# An antibody Fv against the RlmN N-terminal domain protein

The target is the dual-specificity RNA methyltransferase RlmN N-terminal domain-containing protein from a Gammaproteobacteria bacterium. All structures and binding effects described here are computed, and none has been measured.

Target sequence: MLSAKKQNLLGLSRAKLNTLFNELGEKSFRADQVMKWIHQRGVTDIDAMTDISKSLREILKERTEIRLPKIVEDFPFQRWKLQVDHRS

Starting design: VH: EVQLQQSGVELVRAGSSVKMSCKASGYTSTVYAINWVKQRPGQGLEWIGYNVPYNGYTTYNEKFKGKTTLTVDKSSNTAYMQLRSLTSEDSAVYFCARGELFFGKSFFDYWGQGTTLTVSS VL: DIQMTQIPSSLSASLGDRVSISCRASQDIGNSLNWYQQKPDGTIKLLIYFASNLQSGVPSRFSGSGSGTDYSLTISNLEQEDIATYFCQQYYGGRSTFGGGTKLEIK

Modelled complex:
């Protein structure tokens, strides 16, 4: 391994993600799209975000990752959190 | 090694346009923006704007918005700055500099050697 | 726009001296402050980023400090190669402005 440390998208606020996208010239709704994939659809593979352009997915893969914390057998809390946060 | 190689000295007449280049090498990531900075003789540095090679996005210091056009050719990894309607106030050294996008890293870690523009009447 | 006031505009010192250059921002910039060196031949390099972080390859006699609106670059044990003009730069809110510069000469 020994790639540069990547920013974990899990745990970024919508506001921080939107700021990063604006520096690239991306529209603000891109942050909403990514947040929905992660938090509502439970995706951990950036390439599965098919409404995000291929070129933007490559940028995200270079500098970011989706790293879940270790999960103990407390299944319902994690699933509930992912299902409820659909407004953001 | 990272290098930003700028085009050579420009001597042009007032009223014309000029296009200068900044060729980047030694890195392949598209998360870096190319920034442009003006330095008039005996004066400090003025930030002009940046462009993003990934999608061609540009942002400008408002002072330069009507004066400049920033573009990028991704296939050659070369950024360009065009200055139009040249006057003596445009005579300066123009630098390009690499700045990392994402995650708030807004420092210029590598600079080109500068392009000297002289505008004659 | 955030204005950067850099003092002094010029400075003359002896080899081995310690000098400091200050920059004041017109508002709190949250340590988004960098320092650059421009050699007499015109080449520019980064010295300090994010107020106090030393860029790789820069001698440890250079240091940055400050917070909020007030920032300093300190050069200890001055050497002949330190003849240059020094600039601070703020980057807050996606826009950049530079201080007016400090020309350093060594006797």
């Amino acid at each position: 391994m020994l790639s540069a440390k990547k920013q974990n998208l899990l745990g970024l606020s919508r506001a921080k993600l939107n700021t990063l996208f604006n520096e690239l010239g991306e529209k603000s709704f891109r942050a909403d799209q990514v947040m929905k994939w992660i938090h509502q659809r439970g995706v951990t593979d950036i390439d599965a975000m098919t409404d995000i352009s291929k070129s933007l997915r490559e940028i995200l893969k270079e500098r970011t990752e989706i790293r879940l914390p270790k999960i103990v057998e407390d299944f319902p809390f994690q699933r509930w959190k992912l299902q409820v946060d659909h407004r953001s | 090694e990272v290098q930003l190689q700028q085009s050579g000295v420009e001597l042009v007449r007032a009223g014309s346009s000029v296009k200068m280049s900044c060729k980047a090498s030694g890195y392949t990531s598209t998360v870096y923006a190319i920034n442009w900075v003006k330095q008039r003789p005996g004066q400090g540095l003025e930030w002009i704007g940046y462009n993003v090679p990934y999608n061609g996005y540009t942002t400008y210091n408002e002072k330069f918005k009507g004066k400049t056009t920033l573009t990028v050719d991704k296939s050659s990894n070369t950024a360009y700055m065009q200055l139009r309607s040249l006057t003596s106030e445009d005579s300066a050294v123009y630098f390009c500099a690499r700045g990392e996008l994402f995650f708030g890293k807004s420092f210029f870690d590598y600079w080109g050697q500068g392009t000297t523009l002289t505008v004659s009447s | 726009d955030i204005q950067m006031t850099q003092i002094p505009s010029s400075l003359s010192a002896s080899l081995g001296d310690r000098v400091s250059i200050s920059c004041r921002a017109s508002q709190d910039i949250g340590n988004s402050l960098n320092w650059y060196q421009q050699k007499p031949d015109g080449t520019i390099k980064l010295l300090i980023y994010f107020a106090s972080n030393l860029q790789s390859g820069v001698p440890s006699r250079f240091s940055g400090s400050g917070s909020g609106t007030d920032y300093s670059l300190t050069i200890s044990n001055l050497e002949q190669e330190d003849i240059a003009t020094y600039f601070c730069q703020q980057y807050y809110g996606g826009r950049s402005t530079f201080g007016g510069g400090t020309k350093l000469e060594i006797k």

Binder residues carry the prefix HC (heavy chain) or LC (light chain), and unprefixed residues belong to the target. Numbering runs sequentially along each chain rather than following an antibody scheme.

The starting Fv uses its heavy chain to cover two helical stretches of the target. In CDR-H3, HC Leu101, HC Phe102 and HC Phe103 lie over the hydrophobic surface around Leu20 and Leu24, while HC Glu100 forms a salt bridge with Arg63. CDR-H2 gathers around Leu24 and the loop residues Gly25 and Glu26. In CDR-H1, HC Val31 rests against Ile59 and Arg63.

## Round 1

The changes are LC Y91R, G93N and G94K, all in CDR-L3, where none of the old residues makes lasting contact with the target. The predicted binding call is an improvement over the starting design, and this variant becomes the parent.

LC Arg91 forms a salt bridge with Glu23. LC Lys94 lies against Asn22 and Glu23 and hydrogen-bonds to them, while LC Asn93 only grazes the pair. Positive charge and hydrogen-bond donors probably suit this acidic, polar end of the helix, although the individual contributions are not separated.

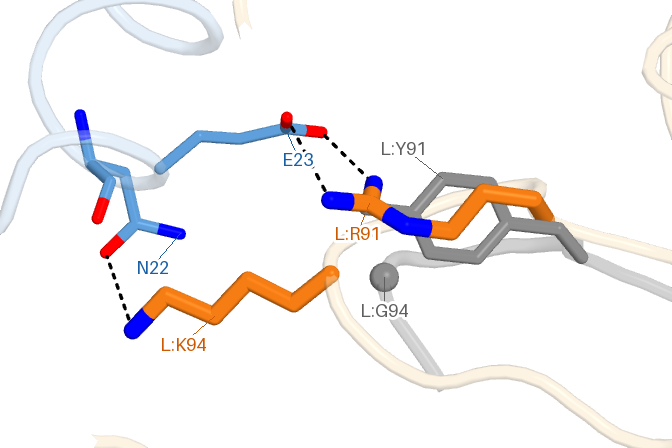
LC G94K and Y91R near Asn22 and Glu23, with old side chains in gray, new ones in orange and target residues in blue. The close-ups each come from a single predicted structure, whose polar contacts are dashed; a bond that most other predictions lack is treated as absent in the text.

## Round 2

HC S29N replaces a serine that hydrogen-bonds to Glu62. HC Y54F replaces a tyrosine that touches Leu24, Ser55 and Ile59 and hydrogen-bonds to Glu26. In predicted binding, the advantage goes to the parent, which stays.

HC Asn29 only brushes Glu62. HC Phe54 keeps Ser55 and Ile59 but loses Leu24 and, lacking a hydroxyl, the bond to Glu26. Giving up hydroxyl bonds to the target's glutamates plausibly explains the decline, though either change could dominate.

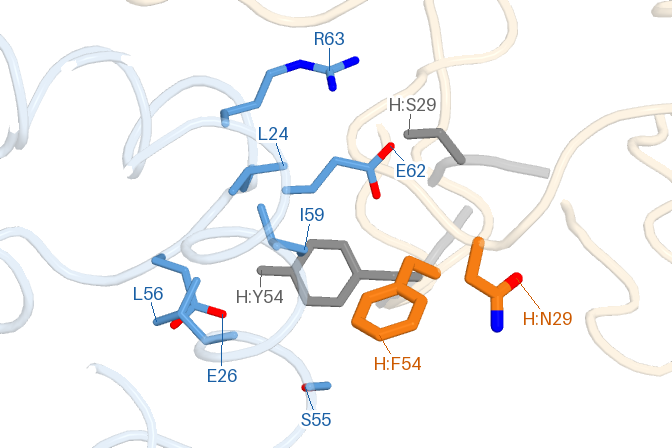
HC Y54F and S29N, with Leu24, Glu26, Ser55, Ile59 and Glu62 among the target residues shown.

## Round 3

HC Y57H alters the ring lying against Leu24 and Gly25, and LC R91Y reverts the arginine paired with Glu23. With these changes, the complex is predicted to form far less readily, and neither is kept.

The Fv cannot be placed reliably on the target, so there are no new contacts to read. Losing the charge opposite Glu23 and shrinking the ring over Gly25 may both contribute.

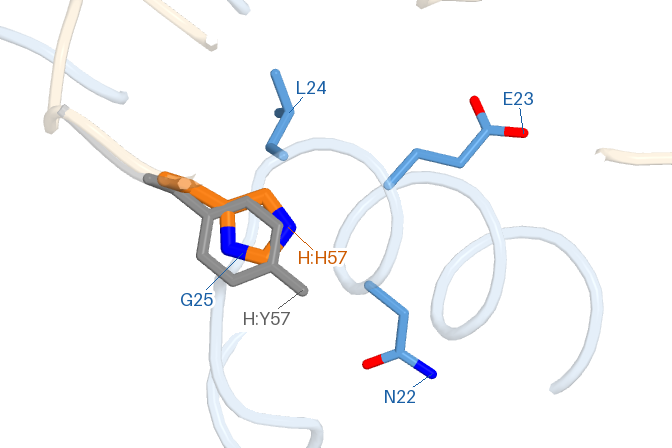
HC Y57H beside Asn22, Glu23, Leu24 and Gly25.

## Round 4

HC F102I and F103L make two aromatic residues aliphatic. In the parent, HC Phe102 touches Leu20, Ile59 and Arg63, and HC Phe103 touches Gln7, Leu20 and Thr64. Computed binding is weaker, so the parent stands.

HC Ile102 retains its predecessor's partners and adds Leu24, but HC Leu103 reaches only Arg63. LC Lys94 also lets go of Asn22. The contacts suggest that leucine cannot span the surface covered by HC Phe103, although the isoleucine may share the cost.

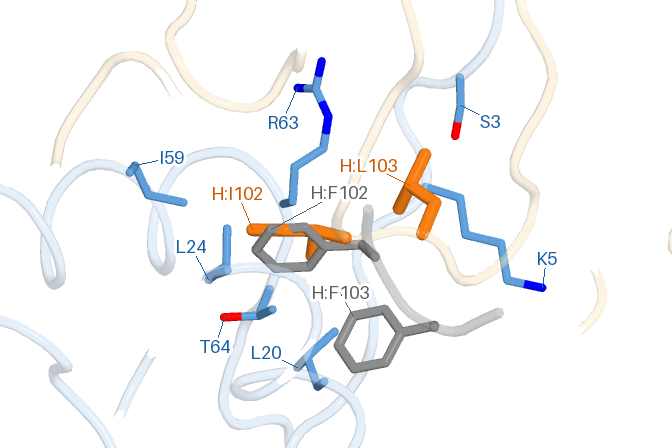
HC F102I and F103L near Leu20, Leu24, Ile59, Arg63 and Thr64.

## Round 5

HC Y57I, on its own, replaces the tyrosine covering Leu24 and Gly25. The predicted call is greatly weakened binding relative to the parent, and the change is dropped.

No dependable arrangement of the complex emerges. Because Gly25 has no side chain, its exposed backbone may favor a flat ring over a branched aliphatic group. Hydrophobicity alone appears insufficient here.

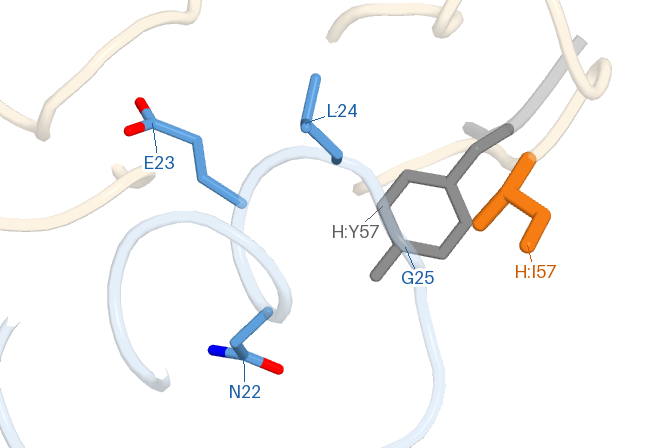
HC Y57I alongside the target segment from Asn22 to Gly25.

## Round 6

This round combines HC Y50H, HC Y57F and LC N93D. HC Tyr50 hydrogen-bonds to the Glu23 backbone, HC Tyr57 covers Leu24 and Gly25, and LC Asn93 skims Asn22 and Glu23. Modelled binding favors the parent by a wide margin, so it is retained.

The binding geometry is too uncertain to supply an explanation. Histidine may not reach the backbone, aspartate may repel Glu23, and the HC Tyr57 hydroxyl may matter. Keeping a ring at HC 57 is not enough in this combination.

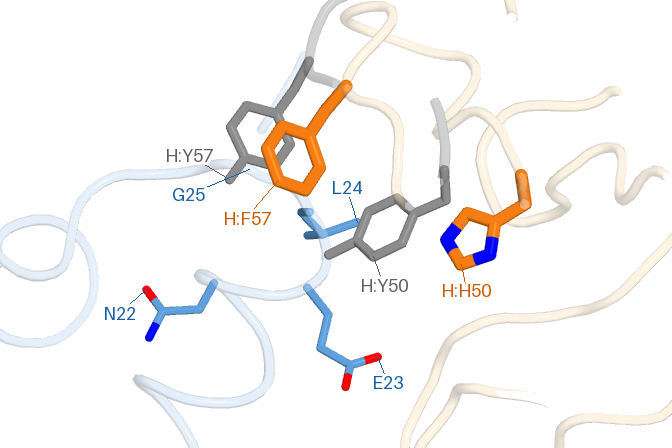
HC Y57F and Y50H with Asn22, Glu23, Leu24 and Gly25.

## Round 7

HC F102L replaces the ring against Leu20, Ile59 and Arg63, and LC K94G removes the lysine engaging Asn22 and Glu23. The complex is expected to form less readily, and both changes are discarded.

HC Leu102 makes only glancing contact with Glu23 and Arg63, and LC Gly94 scarcely meets Glu23. New backbone hydrogen bonds join HC Leu101 to Arg63 and HC Gly104 to Glu23, but they apparently do not repay the lost side-chain contacts.

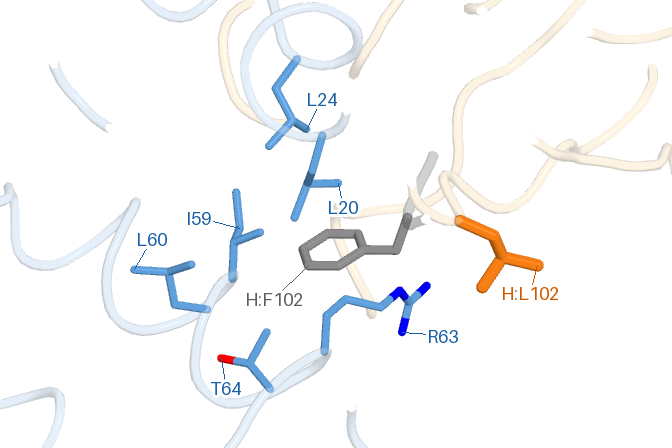
HC F102L near Leu20, Leu24, Ile59 and Arg63.

## Round 8

The changes are HC Y50S, LC R91Q and LC N93R. The old residues converge on Glu23: the tyrosine bonds to its backbone, the arginine pairs with its charge, and the asparagine lightly touches it and Asn22. Computed binding is weaker, leaving the parent in place.

None of the new residues holds a contact with the target. Serine is probably too short, and glutamine cannot form a salt bridge. Arginine at LC 93 does not take over the pairing, which suggests that the placement of the charge matters.

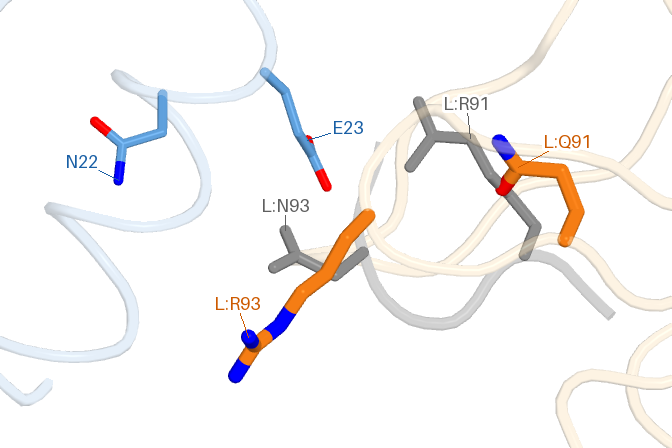
LC N93R and R91Q beside Asn22 and Glu23.

## Round 9

HC F102Y adds a hydroxyl to the ring that touches Leu20, Ile59 and Arg63. The predicted call is improved binding, and the variant becomes the parent.

HC Tyr102 itself keeps only Arg63. Elsewhere, HC Thr30 gains hydrogen bonds to Glu62 and the HC Val31 backbone bonds to Arg63, while LC Lys94 loses its bond to the Asn22 backbone. The gain belongs to this change, but the tyrosine's own contacts do not explain it. It may shift the fit so that CDR-H1 sits better on the helix.

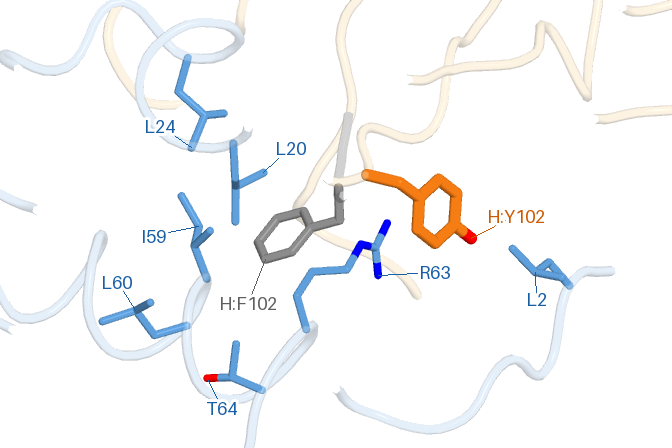
HC F102Y with Leu2, Leu20, Ile59 and Arg63 among the surrounding target residues.

## Round 10

HC V31I, Y102N and G104Q come together. HC Val31 touches Ile59, Glu62 and Arg63, with a backbone bond to Arg63. HC Tyr102 rests on Arg63, and the HC Gly104 backbone bonds to Thr19. The parent has the advantage in predicted binding and is kept.

HC Ile31 reaches Leu24 but loses Glu62 and the backbone bond. HC Asn102 merely grazes Thr19 and Leu20, HC Gln104 sits clear of the target, and HC Thr30 releases Glu62. Added bulk at closely fitted positions, the missing ring, or both may be responsible.

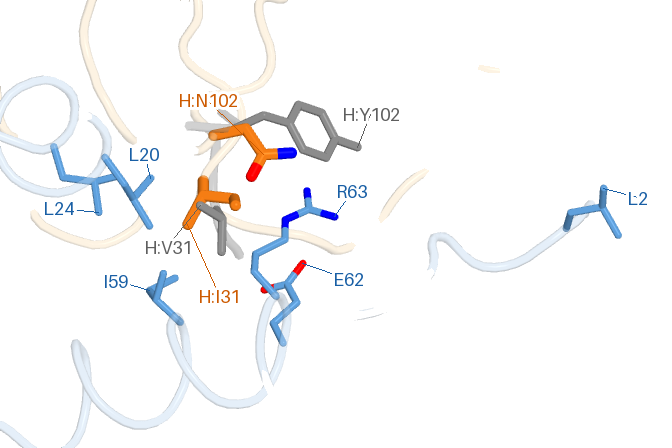
HC V31I and Y102N near Leu20, Leu24, Ile59, Glu62 and Arg63.

## Round 11

HC A33S changes a residue with no persistent target contact, and HC E100L replaces the glutamate salt-bridged to Arg63. With these changes, the complex is predicted to form more readily, and both pass into the parent.

HC Leu100 lies against Ser3 and Arg63, while HC Ser33 stays off the target. HC Tyr102 gains a hydrogen bond to Gln7 and the LC Asn93 backbone bonds to Glu23, although HC Thr30 loses Glu62. An exposed salt bridge pays a desolvation cost, so leucine along the arginine's aliphatic stem may be the better trade. An indirect contribution from the serine remains possible.

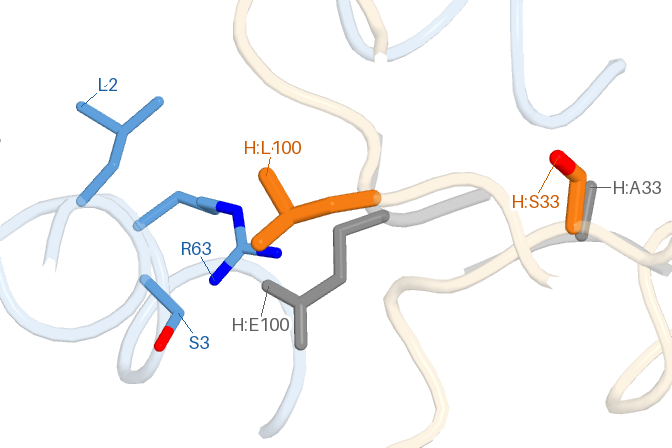
HC E100L and A33S with Leu2, Ser3 and Arg63.

## Round 12

The changes are HC V31W, Y54H and F103Y. HC Val31 sits against Ile59, Glu62 and Arg63, and HC Tyr54 meets Leu24, Glu26, Ser55 and Ile59. HC Phe103 now nestles among Gln7, Lys16, Leu20, Arg63 and Thr64, with its backbone bonded to Thr19. Computed binding is much weaker, and the parent stays.

There is no trustworthy placement of the Fv to inspect. Tryptophan may crowd the helix, histidine may not reach Glu26, and the added hydroxyl may lack room, but these possibilities cannot be separated.

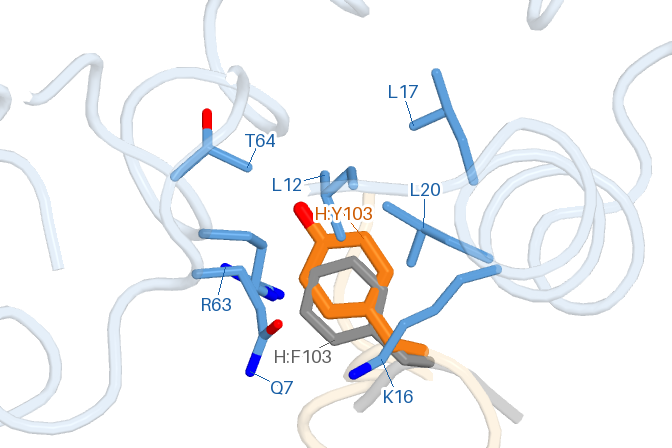
HC F103Y among Gln7, Lys16, Leu20, Arg63 and Thr64.

## Round 13

HC L100G removes the side chain that touches Ser3 and Arg63. Predicted binding is sharply weakened relative to the parent, so leucine remains.

HC Gly100 makes no stable contact. The bonds from HC Val31 to Arg63 and from HC Tyr102 to Gln7 also disappear. Merely lacking a negative charge here is therefore not enough. Leucine probably fills space and steadies CDR-H3, whereas glycine leaves a gap and adds flexibility.

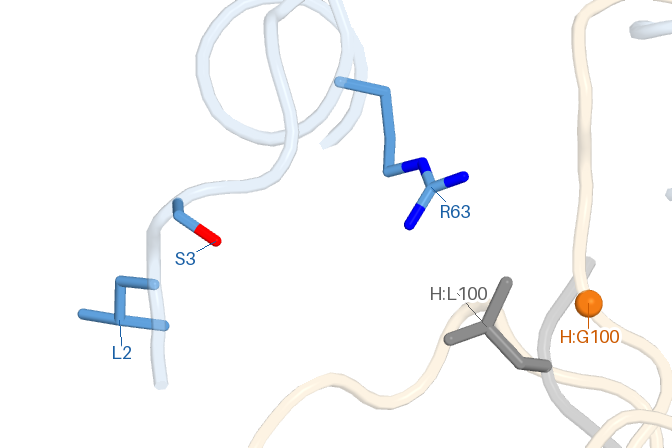
HC L100G beside Leu2, Ser3 and Arg63.

## Round 14

This round makes HC Y54F, Y57V and L100Y. HC Tyr54 touches Leu24, Ser55 and Ile59 and bonds to Glu26, HC Tyr57 covers Leu24 and Gly25, and HC Leu100 meets Ser3 and Arg63. The modelled comparison strongly favors the parent, and none of the changes is kept.

HC Tyr100 preserves the leucine's partners, but HC Phe54 retains only Ile59 and HC Val57 only Gly25. LC Asn93 loses its bonds to Asn22 and Glu23. A loosened CDR-H2 is the likely cause, consistent with rounds 2 and 5, though a cost from HC Tyr100 is not excluded.

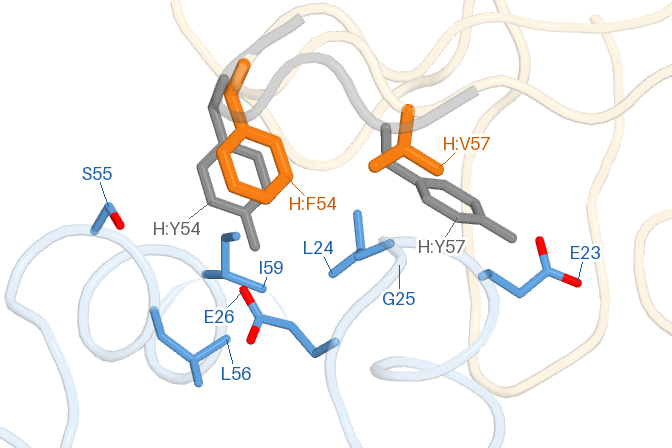
HC Y54F and Y57V near Leu24, Gly25, Glu26, Ser55 and Ile59.

## Round 15

HC Y32W enlarges a ring that only brushes Ser3. Computed binding is weaker, and the tyrosine stays.

HC Trp32 finds no lasting target contact, and neighboring HC Val31 loses its backbone bond to Arg63. The larger ring may displace CDR-H1, which would explain why such a peripheral residue matters.

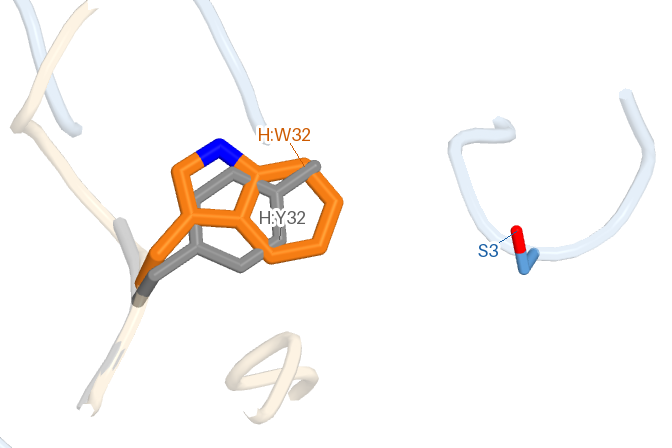
HC Y32W near Ser3.

## The best design and what the target favors

The best design is the round 11 variant, carrying HC A33S, E100L and F102Y with LC Y91R, G93N and G94K. Its predicted binding is far better than that of the start, and its interface is modelled with confidence.

Final design: VH: EVQLQQSGVELVRAGSSVKMSCKASGYTSTVYSINWVKQRPGQGLEWIGYNVPYNGYTTYNEKFKGKTTLTVDKSSNTAYMQLRSLTSEDSAVYFCARGLLYFGKSFFDYWGQGTTLTVSS VL: DIQMTQIPSSLSASLGDRVSISCRASQDIGNSLNWYQQKPDGTIKLLIYFASNLQSGVPSRFSGSGSGTDYSLTISNLEQEDIATYFCQQRYNKRSTFGGGTKLEIK

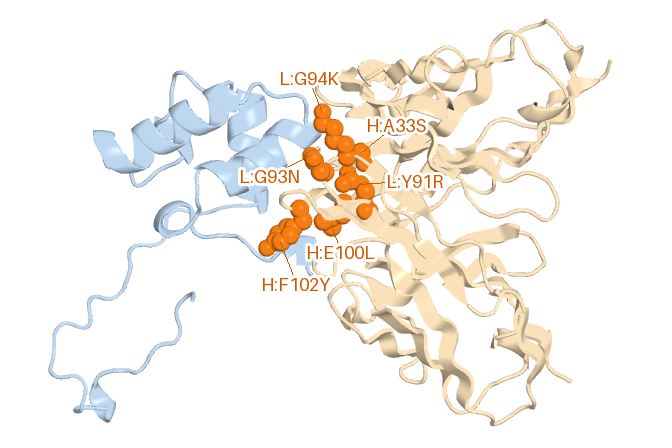
The whole final complex, with the target in pale blue, the binder in pale orange and side chains that differ from the start as orange spheres.

The predictions favor a binder that covers the hydrophobic surface of Leu20, Leu24 and Ile59 while satisfying its polar rim. In CDR-H2, that means tyrosines: HC Tyr50 for the Glu23 backbone, HC Tyr54 for packing and a bond to Glu26, and HC Tyr57 over Leu24 and Gly25. Of these, only HC Tyr57 is tested alone. In CDR-L3, the favored set is LC Arg91 paired with Glu23, supported by LC Asn93 and LC Lys94 at Asn22 and Glu23.

Around Arg63, the predictions favor leucine at HC 100, tyrosine at HC 102 and phenylalanine at HC 103. Compact HC Val31 and HC Gly104 supply backbone bonds to Arg63 and Thr19. Leu2 is covered by HC Tyr102, HC Phe107, LC Tyr49 and LC Phe50, although the latter three are never varied.

The clearest changes to avoid are isoleucine at HC 57, glycine at HC 100 and, less severely, tryptophan at HC 32. Combinations that strip the CDR-H2 hydroxyls, remove the rings at HC 102 and 103, or take positive charge away from Glu23 also lower predicted binding.